Design review: a nanobody against the TonB C-terminal domain-containing protein from Myxococcota

This site asks a binder to do several kinds of chemistry at once. The target offers an exposed strand, T107 to Q109, whose backbone can pair with a binder loop. Beside it lie a greasy patch (V35, I108), an acidic residue (E78) next to the nonpolar V79, an aromatic surface at W74, and a basic loop residue, R104. A binder has to match each of these without putting the wrong charge or bulk in between. Everything here, structures and binding effects alike, is computed; nothing was measured.

Target sequence: MRARQCLCAAGLVLLAGCAHGSSSSAKASARQAVVEAKLPELQSCWSELPADQRTRAGSLLFAVDIRRNGAVDWVTLEVDELGVPALSACAVRRIKRWRFPEDRRQTIQFGVGFAP
Starting nanobody sequence: QVQLVESGGGSVQAGGSLRLSCAASGKTDSIHLLGWFRQAPGKEREGVAALIRSTGSTYYADSVKGRFTVSLDNAKNTVYLQMNSLKPEDTALYYCAARDRGGFRTGVSEVPWYWGQGTQVTVSA

Co-folded model of the target and the binder:
Amino acid sequence: MRARQCLCAAGLVLLAGCAHGSSSSAKASARQAVVEAKLPELQSCWSELPADQRTRAGSLLFAVDIRRNGAVDWVTLEVDELGVPALSACAVRRIKRWRFPEDRRQTIQFGVGFAP
Amino acid sequence: QVQLVESGGGSVQAGGSLRLSCAASGKTDSIHLLGWFRQAPGKEREGVAALIRSTGSTYYADSVKGRFTVSLDNAKNTVYLQMNSLKPEDTALYYCAARDRGGFRTGVSEVPWYWGQGTQVTVSA
């Protein structure tokens, strides 16, 4: 069994993690890698907020509905601890443009933490 | 442990309206999102509309924005899809769908859905 440390950056806490499983783990690892590679886009959504909207720590939980061809169909915001509409709208717009490896249709989720 | 039963499908001429209903039963307390998907012949299933139960937030496919409205009656555990200005390209088998809220976990995880059997909507030119 192998555990991977999640990286946290100063001023922004990204809850990127490691997935591990027994079957289909290469595809799951590939989806994990897409999310991890695209986290800077979500960091940009945070860093571009006015300073008075970046004063609290909190997490957002996204669910991403992925088509068989890897395109994102829709994105739902499952949990929003910050309540900053500009942040969540920016994040959703960015995630909707992401592309994943081709696989069966599925919905994935991941969380992202933000801190001042 | 959640059952979803759709109703309201049928045939209608272009420009017409239909209202789909989906009653949820069983262990429904944990349901976080209810919504609608559709599958046209020869195409993959696609999301149509969804509603987050706790906030009332709604989500729509671009192709249906302004024409379709999703709503929820919490007392009846019933989600509705009002479909106006129907077009032939809306012809599809429409599925009610629901899922629980995932918890904050490290990494990326798959989220399972509950599905109904589907109800056919046919829009004639």

Binder residues are numbered sequentially along the chain, not by an antibody scheme. The starting design is modelled with its long CDR3 against the target strand, E110 in a salt bridge with R104, and R99 and H32 both meeting E78. It serves as the first running best.

The first candidate carries Y59V + G107S. In CDR2, Y59 packs against target T76 and its side chain hydrogen-bonds to the backbone of L77. G107, in CDR3, makes only slight contacts, among them Q32 and F110. Per the model, binding after Y59V + G107S moves downward relative to the running best, which stays in place. V59 packs on W74 and T76 but loses the hydrogen bond; S107 still makes only light contact. Valine has no hydroxyl, a likely part of the cost, though the pair cannot be separated.

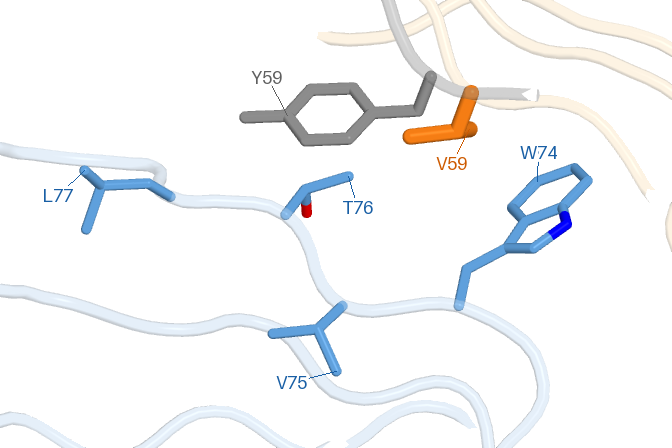
Close-up of Y59V, with the old side chain in gray, the new one in orange and target residues W74, V75, T76 and L77 in blue. Each close-up shows one of several predicted models, with close polar atoms joined by dashes; the text follows the consensus of the predictions, so the two can differ.

Next come G102A + V111E, both in CDR3. G102 lightly touches L61 and Q109; V111 pairs backbone to backbone with T107 and packs on Q109. The two substitutions are predicted to render the binder less potent at binding the target than the running best, so they are dropped. E111 keeps both of V111's contacts, but R99 loses its hydrogen bond to T76 and E110 its packing on Q106. A second acid beside E110 may be unwelcome, an inference that leaves G102A's share open.

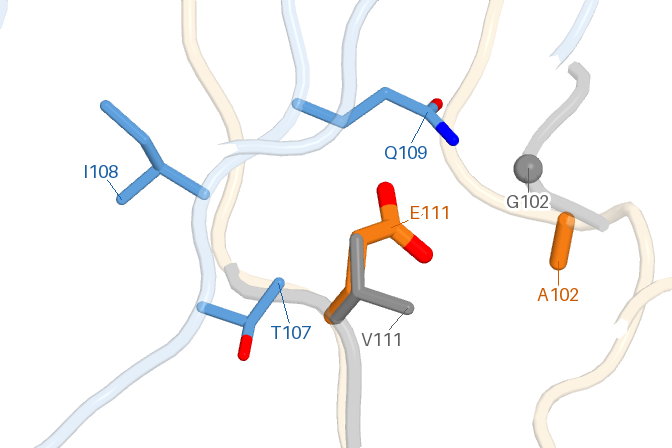
Close-up of V111E and G102A beside target residues T107, I108 and Q109.

The following candidate has Y59F + G107Y. Y59 again starts with its T76 packing and its hydrogen bond to L77's backbone, G107 with its slight contacts. In this variant, predicted recognition of the target is poorer than in the running best, which is retained. F59 packs on T76 and L77 without the hydrogen bond, and Y107 only grazes Q32 and Q109. Phenylalanine keeps the ring and drops the hydroxyl, so the lost hydrogen bond probably matters, with G107Y a possible contributor.

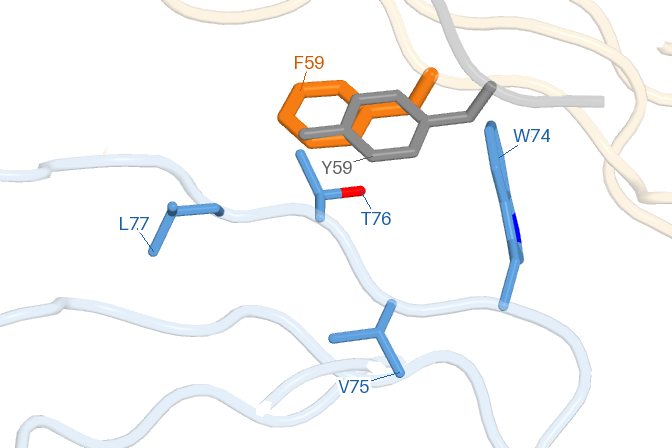
Close-up of Y59F beside target residues W74, V75, T76 and L77.

F104T + T106G alters the CDR3 tip. F104 packs on S59, L60, L61, V79 and G111 of the target, while T106 just brushes G17. When evaluated, this binder is predicted to bind more strongly than the running best, and it becomes the new one. Neither T104 nor G106 holds a lasting target contact, while the backbone of G102 gains a hydrogen bond to Q109. The contacts do not fully explain the gain; F104's packing was apparently dispensable.

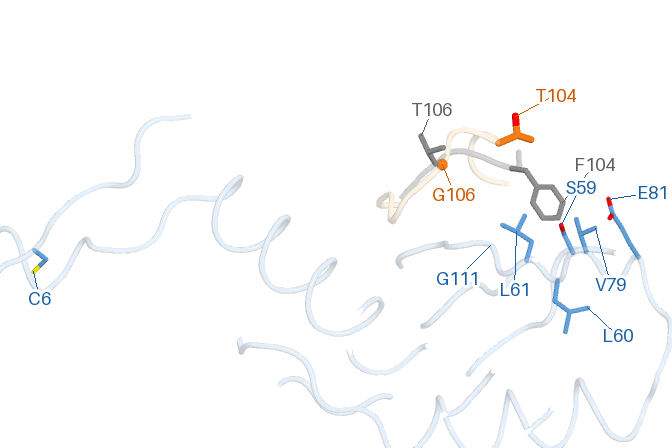
Close-up of F104T and T106G beside target residues C6, S59, L60, L61, V79, E81 and G111.

On that background, R99G + G107N is tried. The R99 side chain hydrogen-bonds to T76 and forms a salt bridge with E78; G107 lightly meets Q32, Q109 and F110. Per the model, binding moves downward relative to the running best, which is unchanged. G99 reaches nothing on the target, N107 touches the same residues as before, and H32 loses its hydrogen bond to E78. Removing the positive charge opposite E78 is the likely reason, although G107N came along.

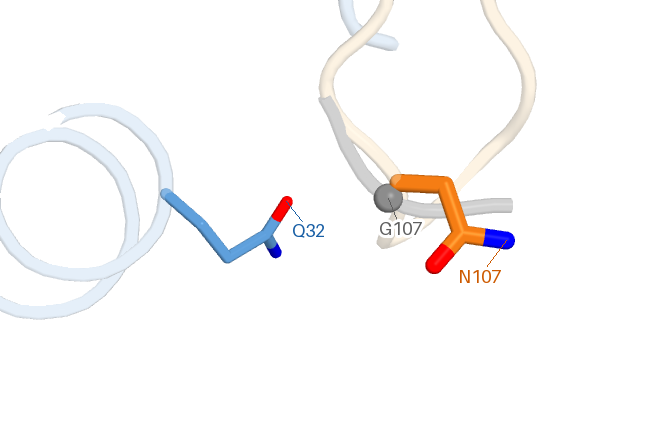
Close-up of G107N beside target residue Q32.

Another candidate combines Y59A + R101M. Y59 has its usual T76 and L77 contacts, and R101, in CDR3, packs on V79. The pair is predicted to render the binder far less potent at binding the target than the running best, and is not carried forward. The model settles on no reliable pose, so new contacts cannot be read. Alanine lacks both the ring and the hydroxyl of tyrosine, which may account for much of the loss; R101M's part is unknown.

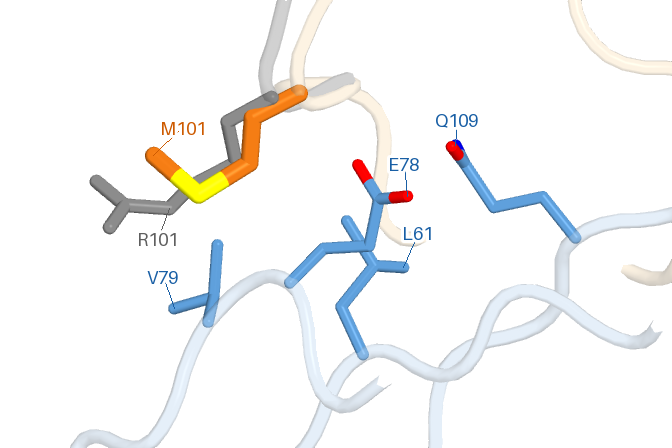
Close-up of R101M beside target residues L61, E78, V79 and Q109.

R99G returns in R99G + G107I. As before, R99 bonds to T76 and E78, and G107 makes light contact with Q32, Q109 and F110. In this variant, predicted recognition of the target is poorer than in the running best, which stands. G99 is again without a partner and I107 adds no firm contact. H32 shifts its hydrogen bond from E78's side chain to its backbone. The lost arginine charge is again the plausible cause, now with a different partner at 107.

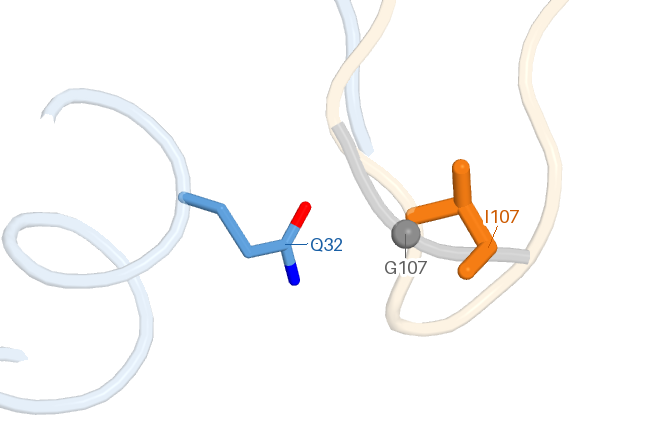
Close-up of G107I beside target residue Q32.

A50M + V108L enlarges two nonpolar side chains. A50, in CDR2, packs on W74; V108, in CDR3, sits against Q32, V35 and I108. When evaluated, this binder is predicted to bind far more weakly than the running best, and is set aside. M50 and L108 pack on the same target residues as their predecessors, so the contacts do not explain the size of the drop. Extra bulk in two already filled places is one possible reason.

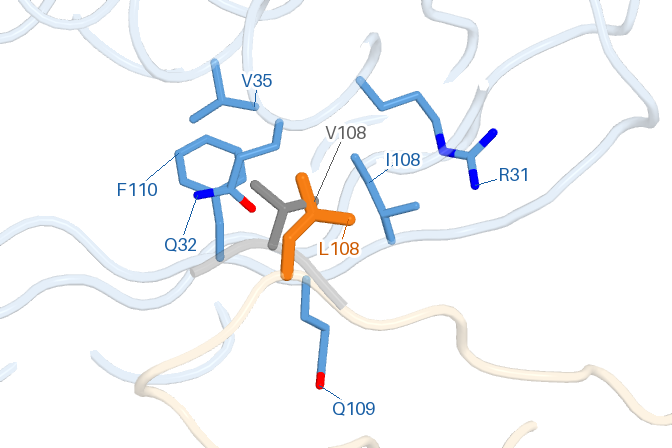
Close-up of V108L beside target residues R31, Q32, V35, I108, Q109 and F110.

V111T + W113L works on the end of CDR3. V111 pairs with T107 through the backbone and packs on Q109; the W113 side chain hydrogen-bonds to T107 and packs on it. Per the model, binding moves far downward relative to the running best, which is kept. No trustworthy pose emerges. Leucine cannot replace tryptophan's side-chain hydrogen bond, a likely contributor, but V111T may share the blame.

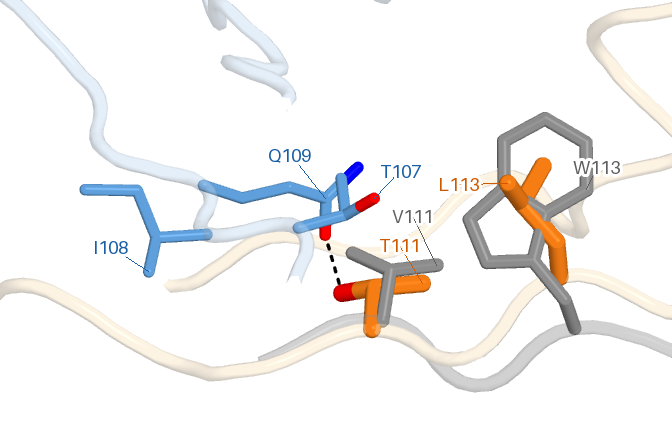
Close-up of V111T and W113L beside target residues T107, I108 and Q109.

In R101L + S109V, R101 starts out packed on V79, and S109 is paired backbone to backbone with Q109 of the target. The substitutions are predicted to render the binder more potent at binding the target than the running best, and they are carried forward. L101 packs on L61 and E78, V109 keeps the strand pairing, and Y59 adds packing on L77. A nonpolar side chain probably suits L61 better than a charged one, though S109V may also help.

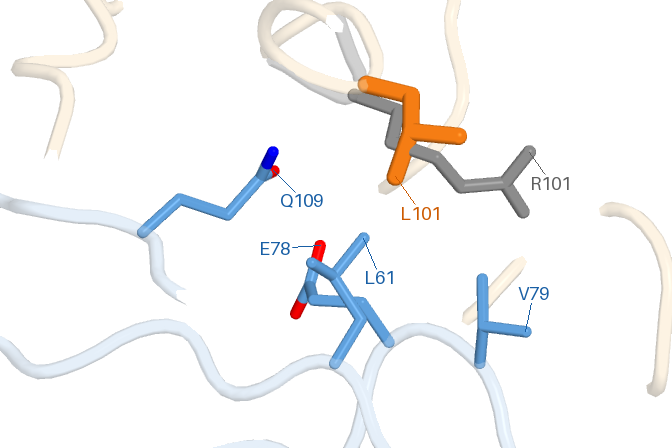
Close-up of R101L beside target residues L61, E78, V79 and Q109.

G102D + V111Y follows. G102 hydrogen-bonds to Q109 through its backbone; V111 pairs with T107's backbone and packs on T107 and Q109. In this variant, predicted recognition of the target is far poorer than in the running best, which remains. The model offers no dependable pose. A new charge at 102 and a large ring at 111 may both fit badly along the strand, and the pair does not show which is worse.

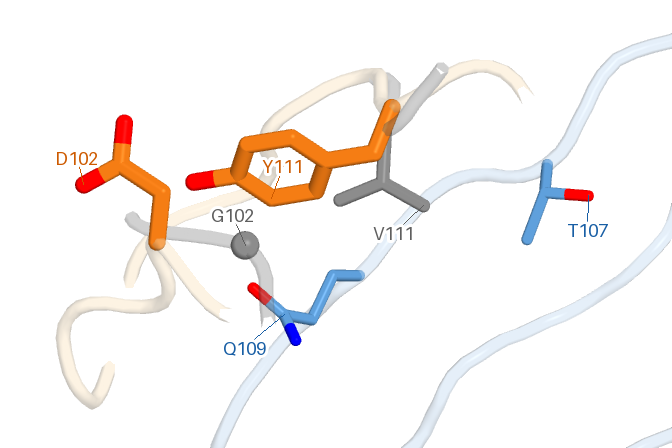
Close-up of V111Y and G102D beside target residues T107 and Q109.

E110W + V111G changes two neighbors. E110 holds a salt bridge with R104 and packs on Q106, while V111 has the T107 pairing and side-chain packing just described. When evaluated, this binder is predicted to bind far more weakly than the running best, and is not adopted. Its pose is too uncertain to interpret. Tryptophan carries no charge to answer R104, a probable loss, while glycine also gives up valine's packing surface.

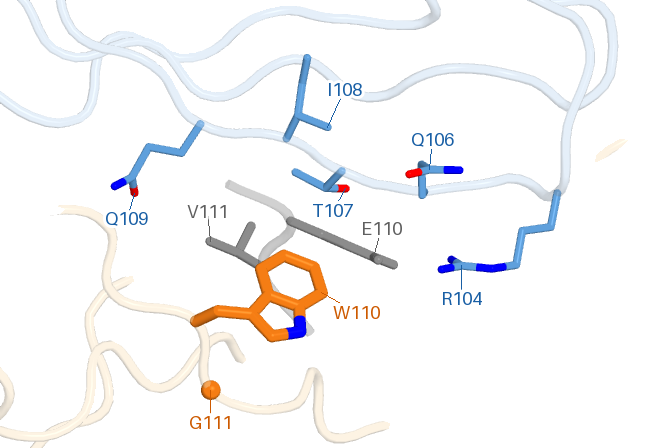
E110W and V111G laid onto the earlier design's pose, beside target residues R104, Q106, T107, I108 and Q109.

With Y59G + E110D, the tyrosine being replaced packs on W74, T76 and L77 and hydrogen-bonds to L77's backbone, and E110 keeps its R104 salt bridge and Q106 packing. Per the model, binding moves far downward relative to the running best, which holds its place. Again no firm pose results. Glycine removes the whole tyrosine side chain, a likely major loss. Aspartate preserves the charge but is shorter, and its own effect stays unresolved.

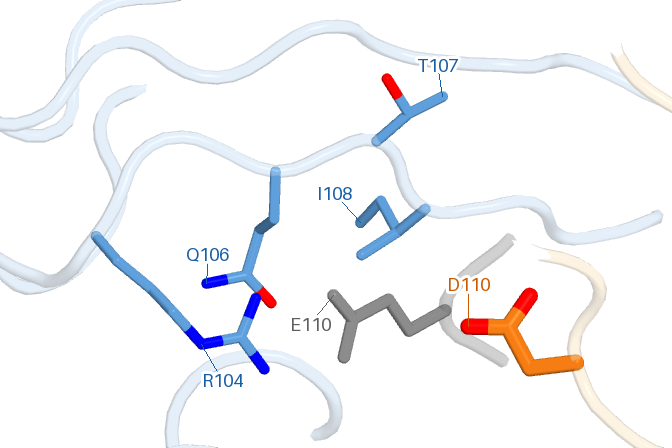
E110D laid onto the earlier design's pose, beside target residues R104, Q106, T107 and I108.

H32N + D100P touches CDR1 and CDR3. H32 hydrogen-bonds to E78 and packs on it; D100 has no lasting contact with the target. The pair is predicted to render the binder more potent at binding the target than the running best, and becomes part of it. N32 hydrogen-bonds to both the side chain and the backbone of E78, and P100 gains a backbone hydrogen bond to Q109. S54 now bonds to E78's backbone, and R99 adds a salt bridge with D65. Asparagine's small polar amide seems well suited to E78, with D100P's share unknown.

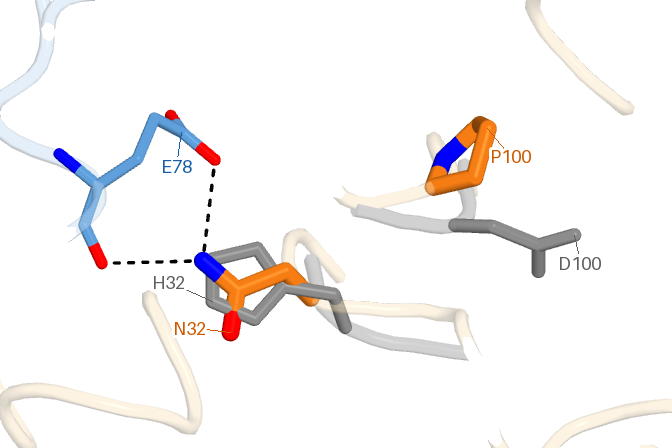
Close-up of H32N and D100P beside target residue E78.

S54A + T55N alters CDR2. The S54 side chain hydrogen-bonds to E78's backbone, and T55 packs on V79. In this variant, predicted recognition of the target is poorer than in the running best, which is kept. A54 and N55 make only fleeting contacts, N32 loses its bond to E78's backbone, and I52 no longer packs on T76. Alanine has no hydroxyl to hold E78, and asparagine is more polar than V79 would favor; either could contribute.

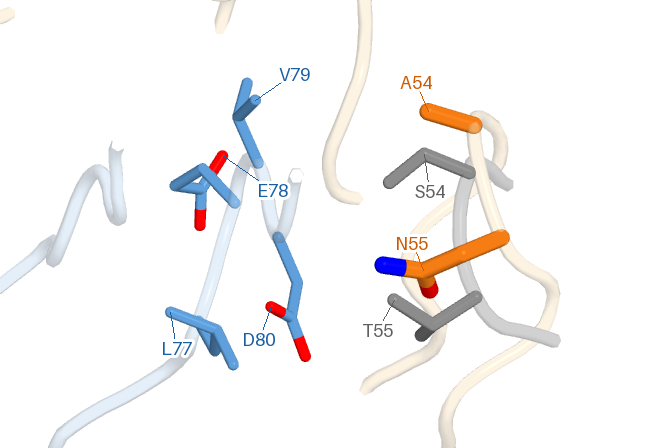
Close-up of T55N and S54A beside target residues L77, E78, V79 and D80.

Y59G + G103S comes next. Y59 packs on W74 and T76 and bonds to L77's backbone; G103 lightly touches L61 and Q109. When evaluated, this binder is predicted to bind far more weakly than the running best, and is dropped. G59 only grazes W74, and S103 touches what G103 did. N32 and S54 both lose their bonds to E78's backbone, and R99 loses D65. The missing tyrosine is the likelier cause, since S103's contacts barely change.

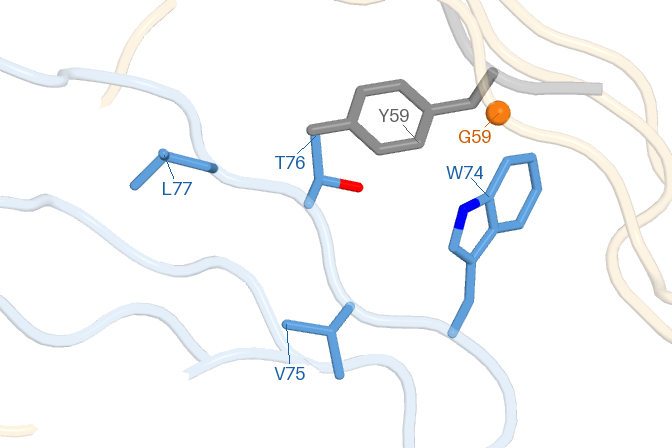
Close-up of Y59G beside target residues W74, V75, T76 and L77.

L101I + E110W pairs a subtle substitution with a drastic one. L101 packs on L61 and V79; E110 forms its salt bridge with R104 and packs on Q106. Per the model, binding moves far downward relative to the running best, which is not displaced. The variant yields no pose worth reading. Losing the negative charge opposite R104 is the probable main cost, while the effect of L101I alone cannot be judged.

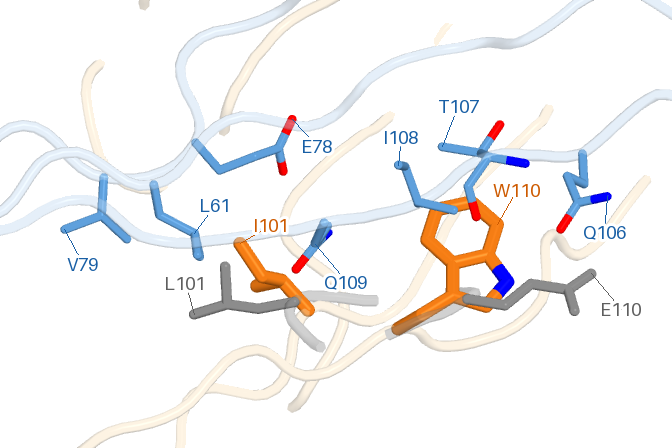
L101I and E110W laid onto the earlier design's pose, beside target residues L61, E78, V79, Q106, T107, I108 and Q109.

The overall best is therefore the candidate that brought in H32N + D100P on top of F104T, T106G, R101L and S109V. It is predicted to bind far better than the starting design, with a confidently modelled interface.

Final nanobody sequence: QVQLVESGGGSVQAGGSLRLSCAASGKTDSINLLGWFRQAPGKEREGVAALIRSTGSTYYADSVKGRFTVSLDNAKNTVYLQMNSLKPEDTALYYCAARPLGGTRGGVVEVPWYWGQGTQVTVSA

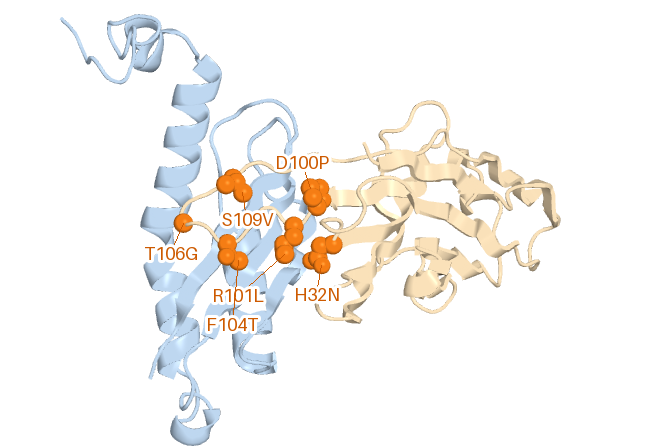
The whole final complex, with the target in pale blue, the binder in pale orange and the side chains that differ from the start as orange spheres.

What this target wants, as far as the predictions go, is a CDR3 that pairs with its T107 to Q109 strand, framed by a few specific side chains. Position 59 favors tyrosine, which offers both a ring for W74 and T76 and a hydroxyl for L77's backbone; valine, phenylalanine, alanine and glycine all lose, though always alongside another substitution. Position 99 favors a positive charge facing E78 and D65, and glycine there loses with two different partners. Position 110 favors glutamate opposite R104; tryptophan and the shorter aspartate appear only in losing pairs.

Position 111 favors valine, since acidic, polar, aromatic and absent side chains all come out worse in combination. W113 is best kept for T107, and V108 for the V35 and I108 patch, each on the evidence of one losing pair. Position 101 favors leucine near L61 and V79; methionine and isoleucine remain unsettled because their partners were damaging. Near E78, asparagine at 32 and serine at 54 look favorable, as does threonine at 55 against V79. At 104, the large aromatic seems unnecessary.

The predictions advise against losing the charges at 99 and 110, trimming Y59, or adding bulk at 50 and 108 together. They also give no support for replacing G107: serine, tyrosine, asparagine and isoleucine gained no firm contact there, although their partners may explain the losses.